Fitting an antibody to a charged face of low calcium response locus protein R

How do you grip a surface where acids, bases and oily side chains sit close together? Each charge a binder covers gives up water and needs a partner in return, while the nonpolar patches need a close fit. That is the problem at this site on low calcium response locus protein R, from Pseudomonas.

The target sequence: MKRDPISEWFEQHGYEVRAHFLRKTGIQLGWRFVDSGCEVAWRCEGQRVWIVMFRRLDTRLGLANPFAALYVLAEAARSVLPAPAWLYGNVQVLADSPLAGARLGRFYQRWAGAREPQPGWFELDANRVCSLQDMRKRQKLDRA

The starting antibody Fv: VH: QITLKESGPTLVKPTQTLTLTCTVSGFSVAFRGVHWIRQPPGKALEWLGVIKRGDKTDYNAAFMSRLTITKDNSKNQVVLTMNNMDPVDTATYYCARFPTAASPTSYWGQGTLVTVSS VL: DIQMTQSPSSLSASVGDRVTITCKASQDVEHDLAWYQQKPGKAPKLLIYDAFSRVTGVPDRFSGSGYGTDFTFTISSLQPEDIATYFCQQELLRPYTFGQGTKLEIK

Predicted starting complex, target first:
Amino acid sequence: MKRDPISEWFEQHGYEVRAHFLRKTGIQLGWRFVDSGCEVAWRCEGQRVWIVMFRRLDTRLGLANPFAALYVLAEAARSVLPAPAWLYGNVQVLADSPLAGARLGRFYQRWAGAREPQPGWFELDANRVCSLQDMRKRQKLDRA
Amino acid sequence: QITLKESGPTLVKPTQTLTLTCTVSGFSVAFRGVHWIRQPPGKALEWLGVIKRGDKTDYNAAFMSRLTITKDNSKNQVVLTMNNMDPVDTATYYCARFPTAASPTSYWGQGTLVTVSS
Amino acid sequence: DIQMTQSPSSLSASVGDRVTITCKASQDVEHDLAWYQQKPGKAPKLLIYDAFSRVTGVPDRFSGSGYGTDFTFTISSLQPEDIATYFCQQELLRPYTFGQGTKLEIK
């Protein structure tokens, strides 16, 4: 599989990117990175980024920000893809992720542009995801 | 051409602090992670930690109470500091860059012997 | 931490033999398994990454296979220059961990 612009962006920004394979095969589905105990895999499809997998690898450590990996992927997508850039996937990927439960509900609600283009699938505007991260950073500074 | 080279060899006494410098050429330590790994004589390699972009670090919990990894981007150097050395810490110490999608191989320094003895 | 266990610890074979070394991980490491060659007094040299991908320039007699917890490294026809210690490493979860090594000798 050819490297995509998102994997190039990650490596330029000091993230270690690996190939992501279909289980028990040598068939490459896309690319992935691991950071702070979370693993995210993606496949770039024009203006859309398929989130193939998003899971917690190290359950011994609590996650200070379970959205951190998603924010990084959204930043990459909006930086290198034609606007509008979308993150999409099966809702089961989110349900199995560090974002599951009440956290997922609040995150989905905050993304007013989130939509379900077919049953069991979600689609998120990468630019809006990044804007939510920026708002949270400002709120933390203002509370000080 | 990518090279990494550890300072030393080094003899330290028990309880003293080890300081090793990895000098890197062929890539910027500002943007790529540099790992430290050691190998006690006749034993398996042990991963110690990494320093990444933005001075972010990740340490092996077994060493984290006495281990610090820092870097100087202007000199393209990475520094290992390990406190309270013990004779069991006698090993060859390596700095390395691990594989990425853009560079699917690893690069290791030649290694430096650290001997901890009275 | 993920424990990596190799088998056998040492192996003696003749030039031209097929050599097989196995590596077991204490938990699923997907395809994040590397194989290294280390000669005495030298740094490790990466041969195989992603369980089955050969580093550019590594001879095609070296190969790897496996997924999850069970991995195999093979030298299809042993050459005299292949005398070394071989070990696996998982790269999924930090701390990265290494097998204890298999010392390969010529009969």

Every structure here, and every verdict on whether a mutation helps, hurts or leaves binding alone, is computed rather than measured. Each round mutates the best design so far, called the parent. Numbering is sequential along each chain; antibody residues carry VH or VL, and unmarked residues belong to the target.

What happens with VH F31K and VH T100S? Predicted affinity stays about level, and the parent is kept. The threonine, in CDR-H3, hydrogen bonds to E11 and rests against E16, whereas serine only grazes E11 and V17. VH position 31 makes little contact with either side chain.

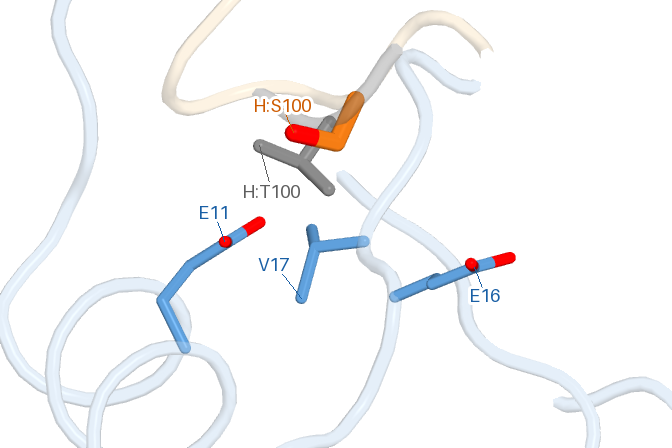
VH T100S near E11, E16 and V17, with the old side chain gray, the new one orange and target residues blue. The close-ups each come from a single predicted structure, whose polar contacts are dashed; the text follows the consensus of the predictions, so the two can differ.

How do VH R53G and VH T100Y fare together? The modelled interaction is about as strong as before, and neither is adopted. Glycine gives up the CDR-H2 arginine's hydrogen bond to the H13 backbone and its packing against H13 and G14. Tyrosine leans on E11 instead of hydrogen bonding to it. One change could be masking the other.

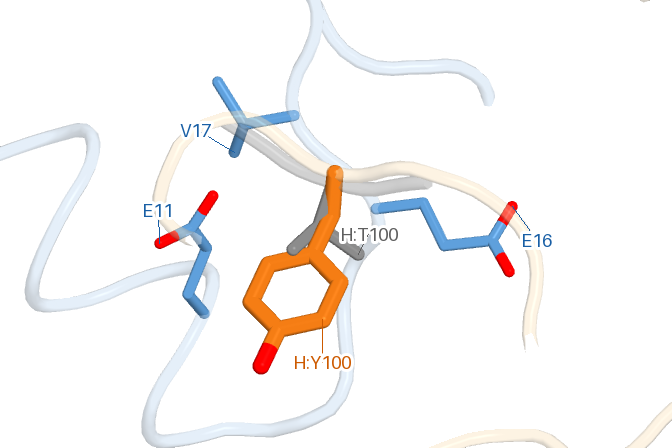
VH T100Y beside E11, E16 and V17.

What about VH A101F with VL D50W? Predicted affinity falls sharply, and the model finds no reliable placement for the antibody. In the parent, the alanine nestles against V17 and W31, its backbone hydrogen bonding to V17 and E11, while the aspartate forms a salt bridge with R18. Crowding or the lost charge could be responsible.

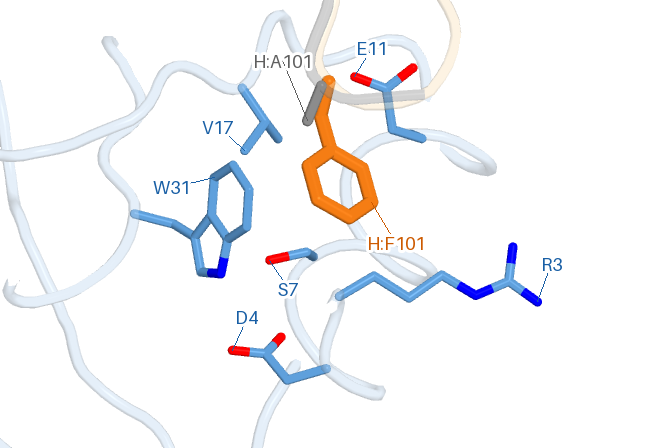
VH A101F among R3, E11, V17 and W31.

What does VH G33S do in CDR-H1? The design is predicted to bind better and becomes the parent. Glycine has no lasting contact, but serine hydrogen bonds to E16 through both side chain and backbone. That apparently outweighs losses elsewhere, including the salt bridges from VL R94 to E16 and from VL D32 to R18.

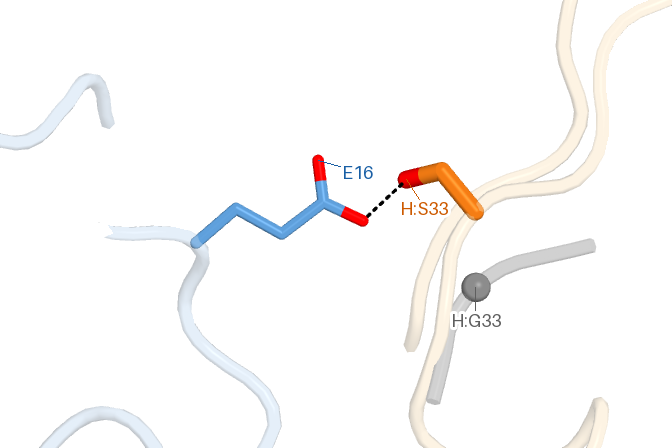
VH G33S next to E16.

How does the site respond to VL F52Y? The modelled interaction gets weaker. This CDR-L2 phenylalanine lies against F21 and G26, whereas tyrosine meets T25 and G26. The added hydroxyl may draw the ring away from its aromatic partner.

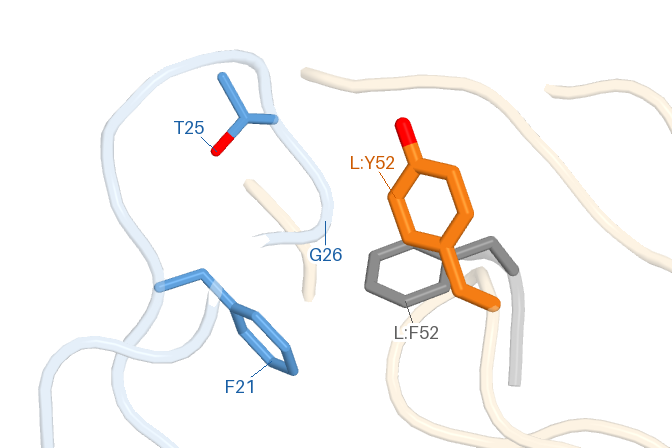
VL F52Y with F21, T25 and G26.

What follows from VH S33F plus VL H31N? The pair is predicted to bind far worse, and its placement is uncertain. Phenylalanine lacks the hydroxyl that engages E16. Asparagine replaces a CDR-L1 histidine that fits against F21 and R23 and hydrogen bonds to the T25 backbone. Either loss could matter.

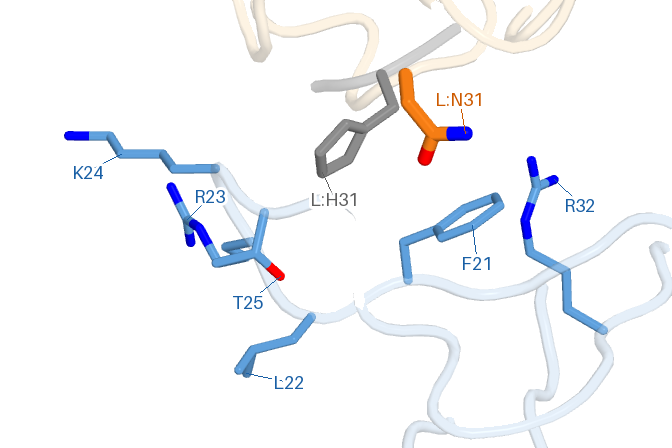
VL H31N near F21, R23, T25 and R32.

What is the effect of VH R53I? Predicted affinity falls. Arginine hydrogen bonds to Y15 and the H13 backbone, while isoleucine simply rests against H13 and G14; the backbone bond from VH S33 to E16 also goes. Lost polar contacts may contribute, though glycine was tolerated here alongside VH T100Y, so context seems to matter.

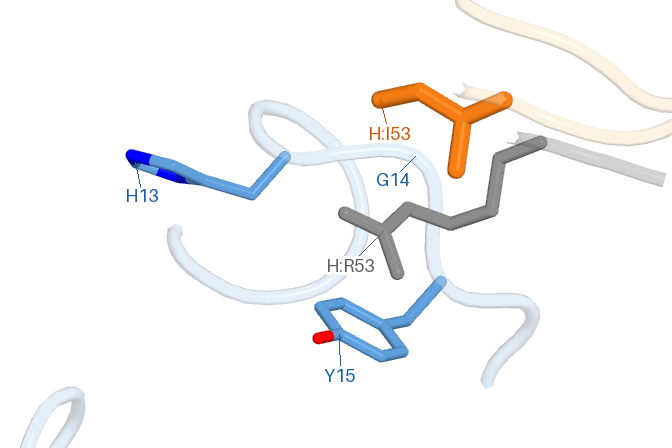
VH R53I beside H13, G14 and Y15.

And VL H31I by itself? It is predicted to destabilize the complex severely, leaving no trustworthy arrangement to inspect. Histidine offers a flat ring for F21 and R23 and a polar nitrogen for the T25 backbone. A branched hydrocarbon probably cannot do both jobs.

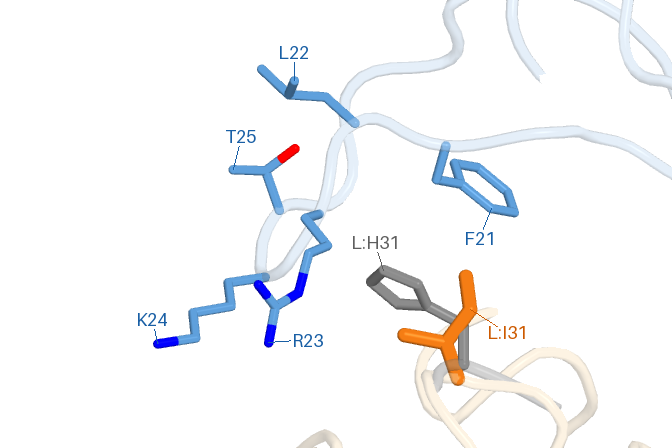
VL H31I overlaid on the parent's pose, near F21, R23 and T25.

What comes of VH F31I with VL E91D? Predicted affinity rises, and both pass into the new parent. The shorter acid in CDR-L3 keeps the salt bridge to R18, while isoleucine only skims E11, Q12 and G14. VH S33 loses its backbone bond to E16. These contacts do not explain the gain or show which mutation supplies it.

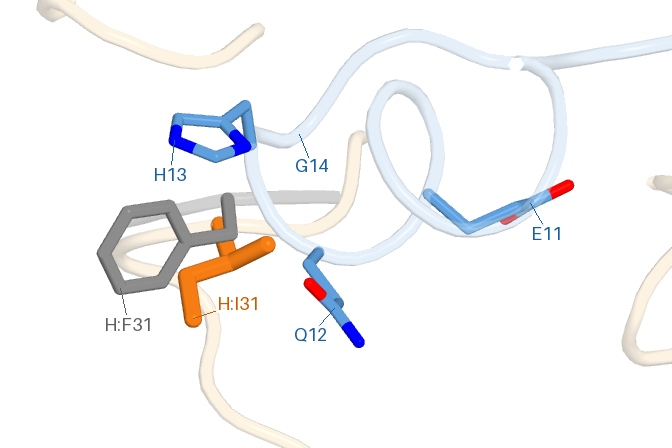
VH F31I near E11, Q12, H13 and G14.

How about VH A101K and VL F52V? The modelled interaction gets much weaker, with no dependable binding geometry. Lysine may be too long and polar for the alanine's place by V17 and W31, and valine removes the ring that meets F21. Their effects cannot be separated.

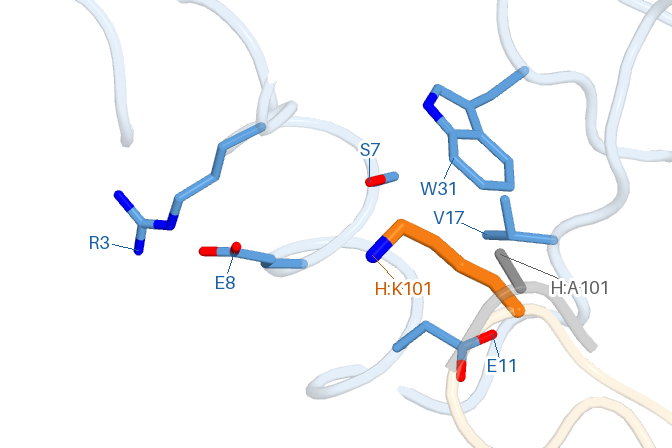
VH A101K among R3, E8, E11, V17 and W31.

Where do VH S33H and VL H31V lead? Predicted affinity drops steeply, and the model cannot settle on a complex. The serine that bonds to E16 and the histidine that bonds to T25 are both gone. The result echoes VL H31I, although added bulk at VH position 33 may also count.

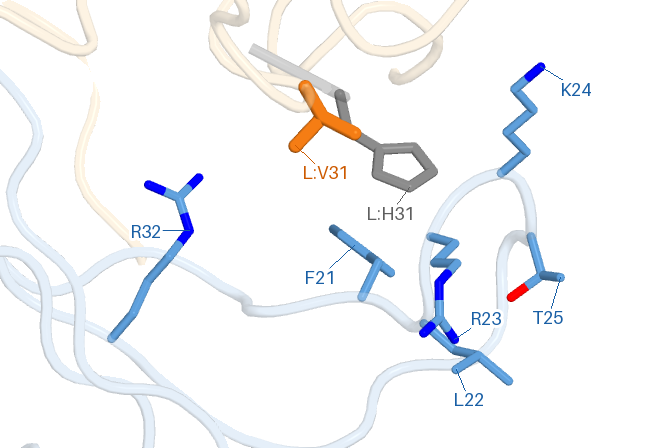
VL H31V with F21, R23, T25 and R32.

What if VH S33G accompanies VL L92Y? This design is predicted to bind much worse. Returning to glycine removes the hydrogen bond to E16. In CDR-L3, tyrosine trades the leucine's nonpolar contact with L57 for packing and a hydrogen bond with R55, which seems inadequate compensation.

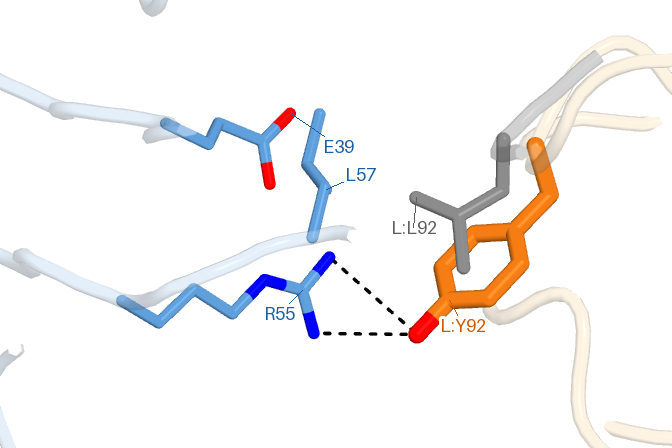
VL L92Y beside E39, R55 and L57.

What does VL L92F do alone? It is predicted to destabilize the complex. This ring also leaves L57 for R55, and the effects spread: VL D32 and VL D50 gain salt bridges, while VH R32 loses its own with E11. A large ring may shift how the whole antibody sits.

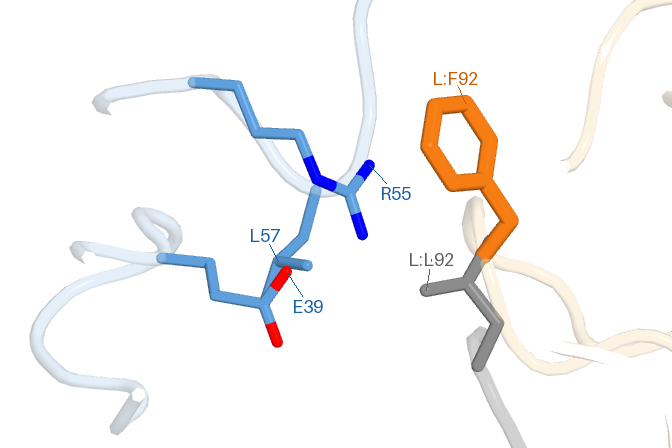
VL L92F near E39, R55 and L57.

How does VL L92H do when paired with VL L93P? Predicted affinity is essentially unchanged, so the parent stays. Histidine maintains the contact with L57 that the larger rings give up. Proline loses its own hold on L57, while VH I31 gains packing with G14 and VH S33 regains its backbone bond to E16.

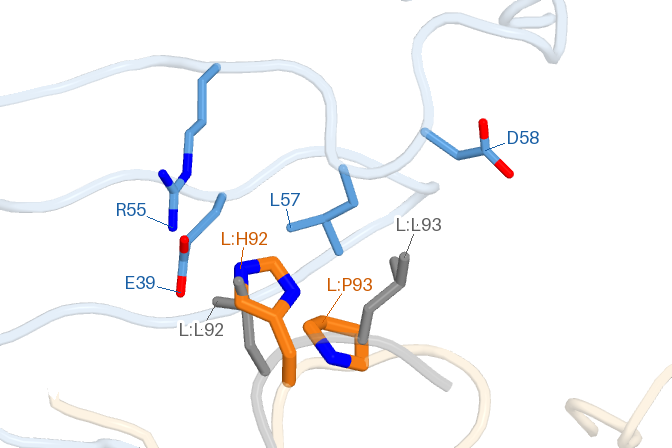
VL L92H and VL L93P with E39, R55, L57 and D58.

What of VH G54E together with VH S103T? The modelled interaction gets stronger, and both are carried forward. Neither position, in CDR-H2 and CDR-H3 respectively, holds a steady contact before or after. An effect on loop shape or overall charge is possible, but the contacts offer no explanation.

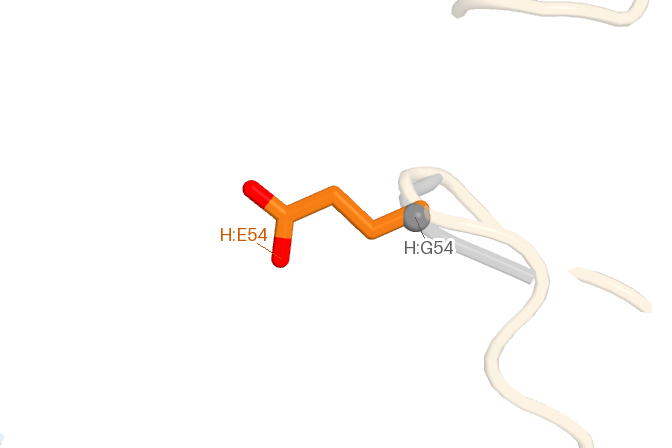
VH G54E, with no target residue close enough to draw.

What happens with VL D91G and VL L92I? Predicted affinity falls. Glycine forfeits the salt bridge to R18, although VL D32 picks one up. Isoleucine loses L57 and merely brushes R55. Either loss could account for the decline.

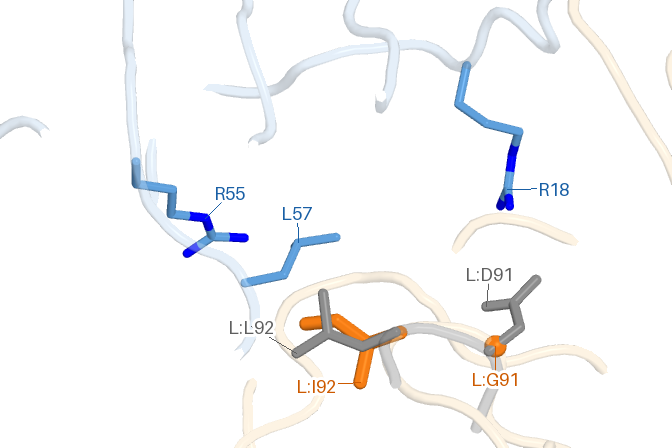
VL L92I and VL D91G near R18, R55 and L57.

How does VH R53I fare alongside VL L93V? The pair is predicted to bind worse. In this parent, the arginine hydrogen bonds to Y15 and forms a salt bridge with D35; isoleucine keeps only the packing against G14. The shorter valine also gives up the leucine's contacts with L57 and D58.

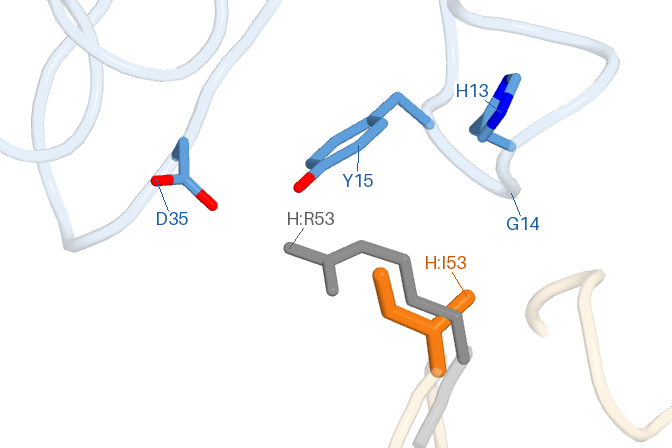
VH R53I with H13, G14, Y15 and D35.

The best design combines VH F31I, VH G33S, VH G54E, VH S103T and VL E91D. It is predicted to bind far better than the starting antibody, and its interface is modelled with confidence.

Its sequence: VH: QITLKESGPTLVKPTQTLTLTCTVSGFSVAIRSVHWIRQPPGKALEWLGVIKREDKTDYNAAFMSRLTITKDNSKNQVVLTMNNMDPVDTATYYCARFPTAATPTSYWGQGTLVTVSS VL: DIQMTQSPSSLSASVGDRVTITCKASQDVEHDLAWYQQKPGKAPKLLIYDAFSRVTGVPDRFSGSGYGTDFTFTISSLQPEDIATYFCQQDLLRPYTFGQGTKLEIK

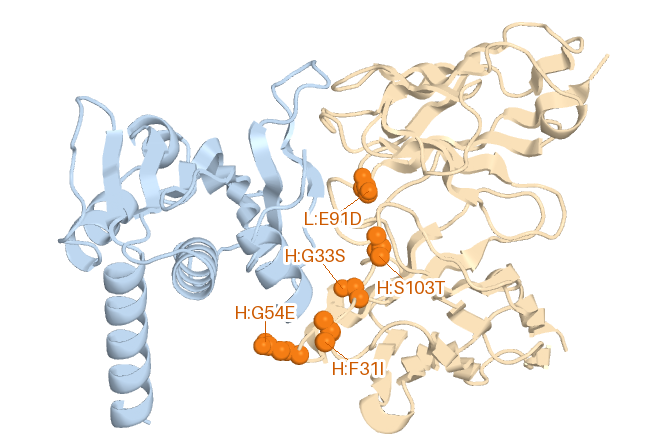
The whole final complex, with the target pale blue, the antibody pale orange and the mutated side chains as orange spheres.

So what does this target want? On the heavy chain, the predictions favor polar partners for its acids: VH R32 for E11, a small hydroxyl at VH S33 for E16, and VH R53 for D35 and nearby Y15. Compact VH A101 sits against V17 and W31. On the light chain, acids answer the arginines, with VL D50 and VL D91 at R18, VL D32 at R32 and VL E30 at R55. Around F21, the predictions favor a polar ring at VL H31 and a nonpolar one at VL F52, while VL position 92 does best with a side chain that stays on L57.

The clearest things to avoid, each predicted to hurt on its own, are isoleucine at VL 31 or VH 53, tyrosine at VL 52 and phenylalanine at VL 92. Bulky residues at VH 33 and VH 101 also look unfavorable, though that evidence comes only from paired mutations.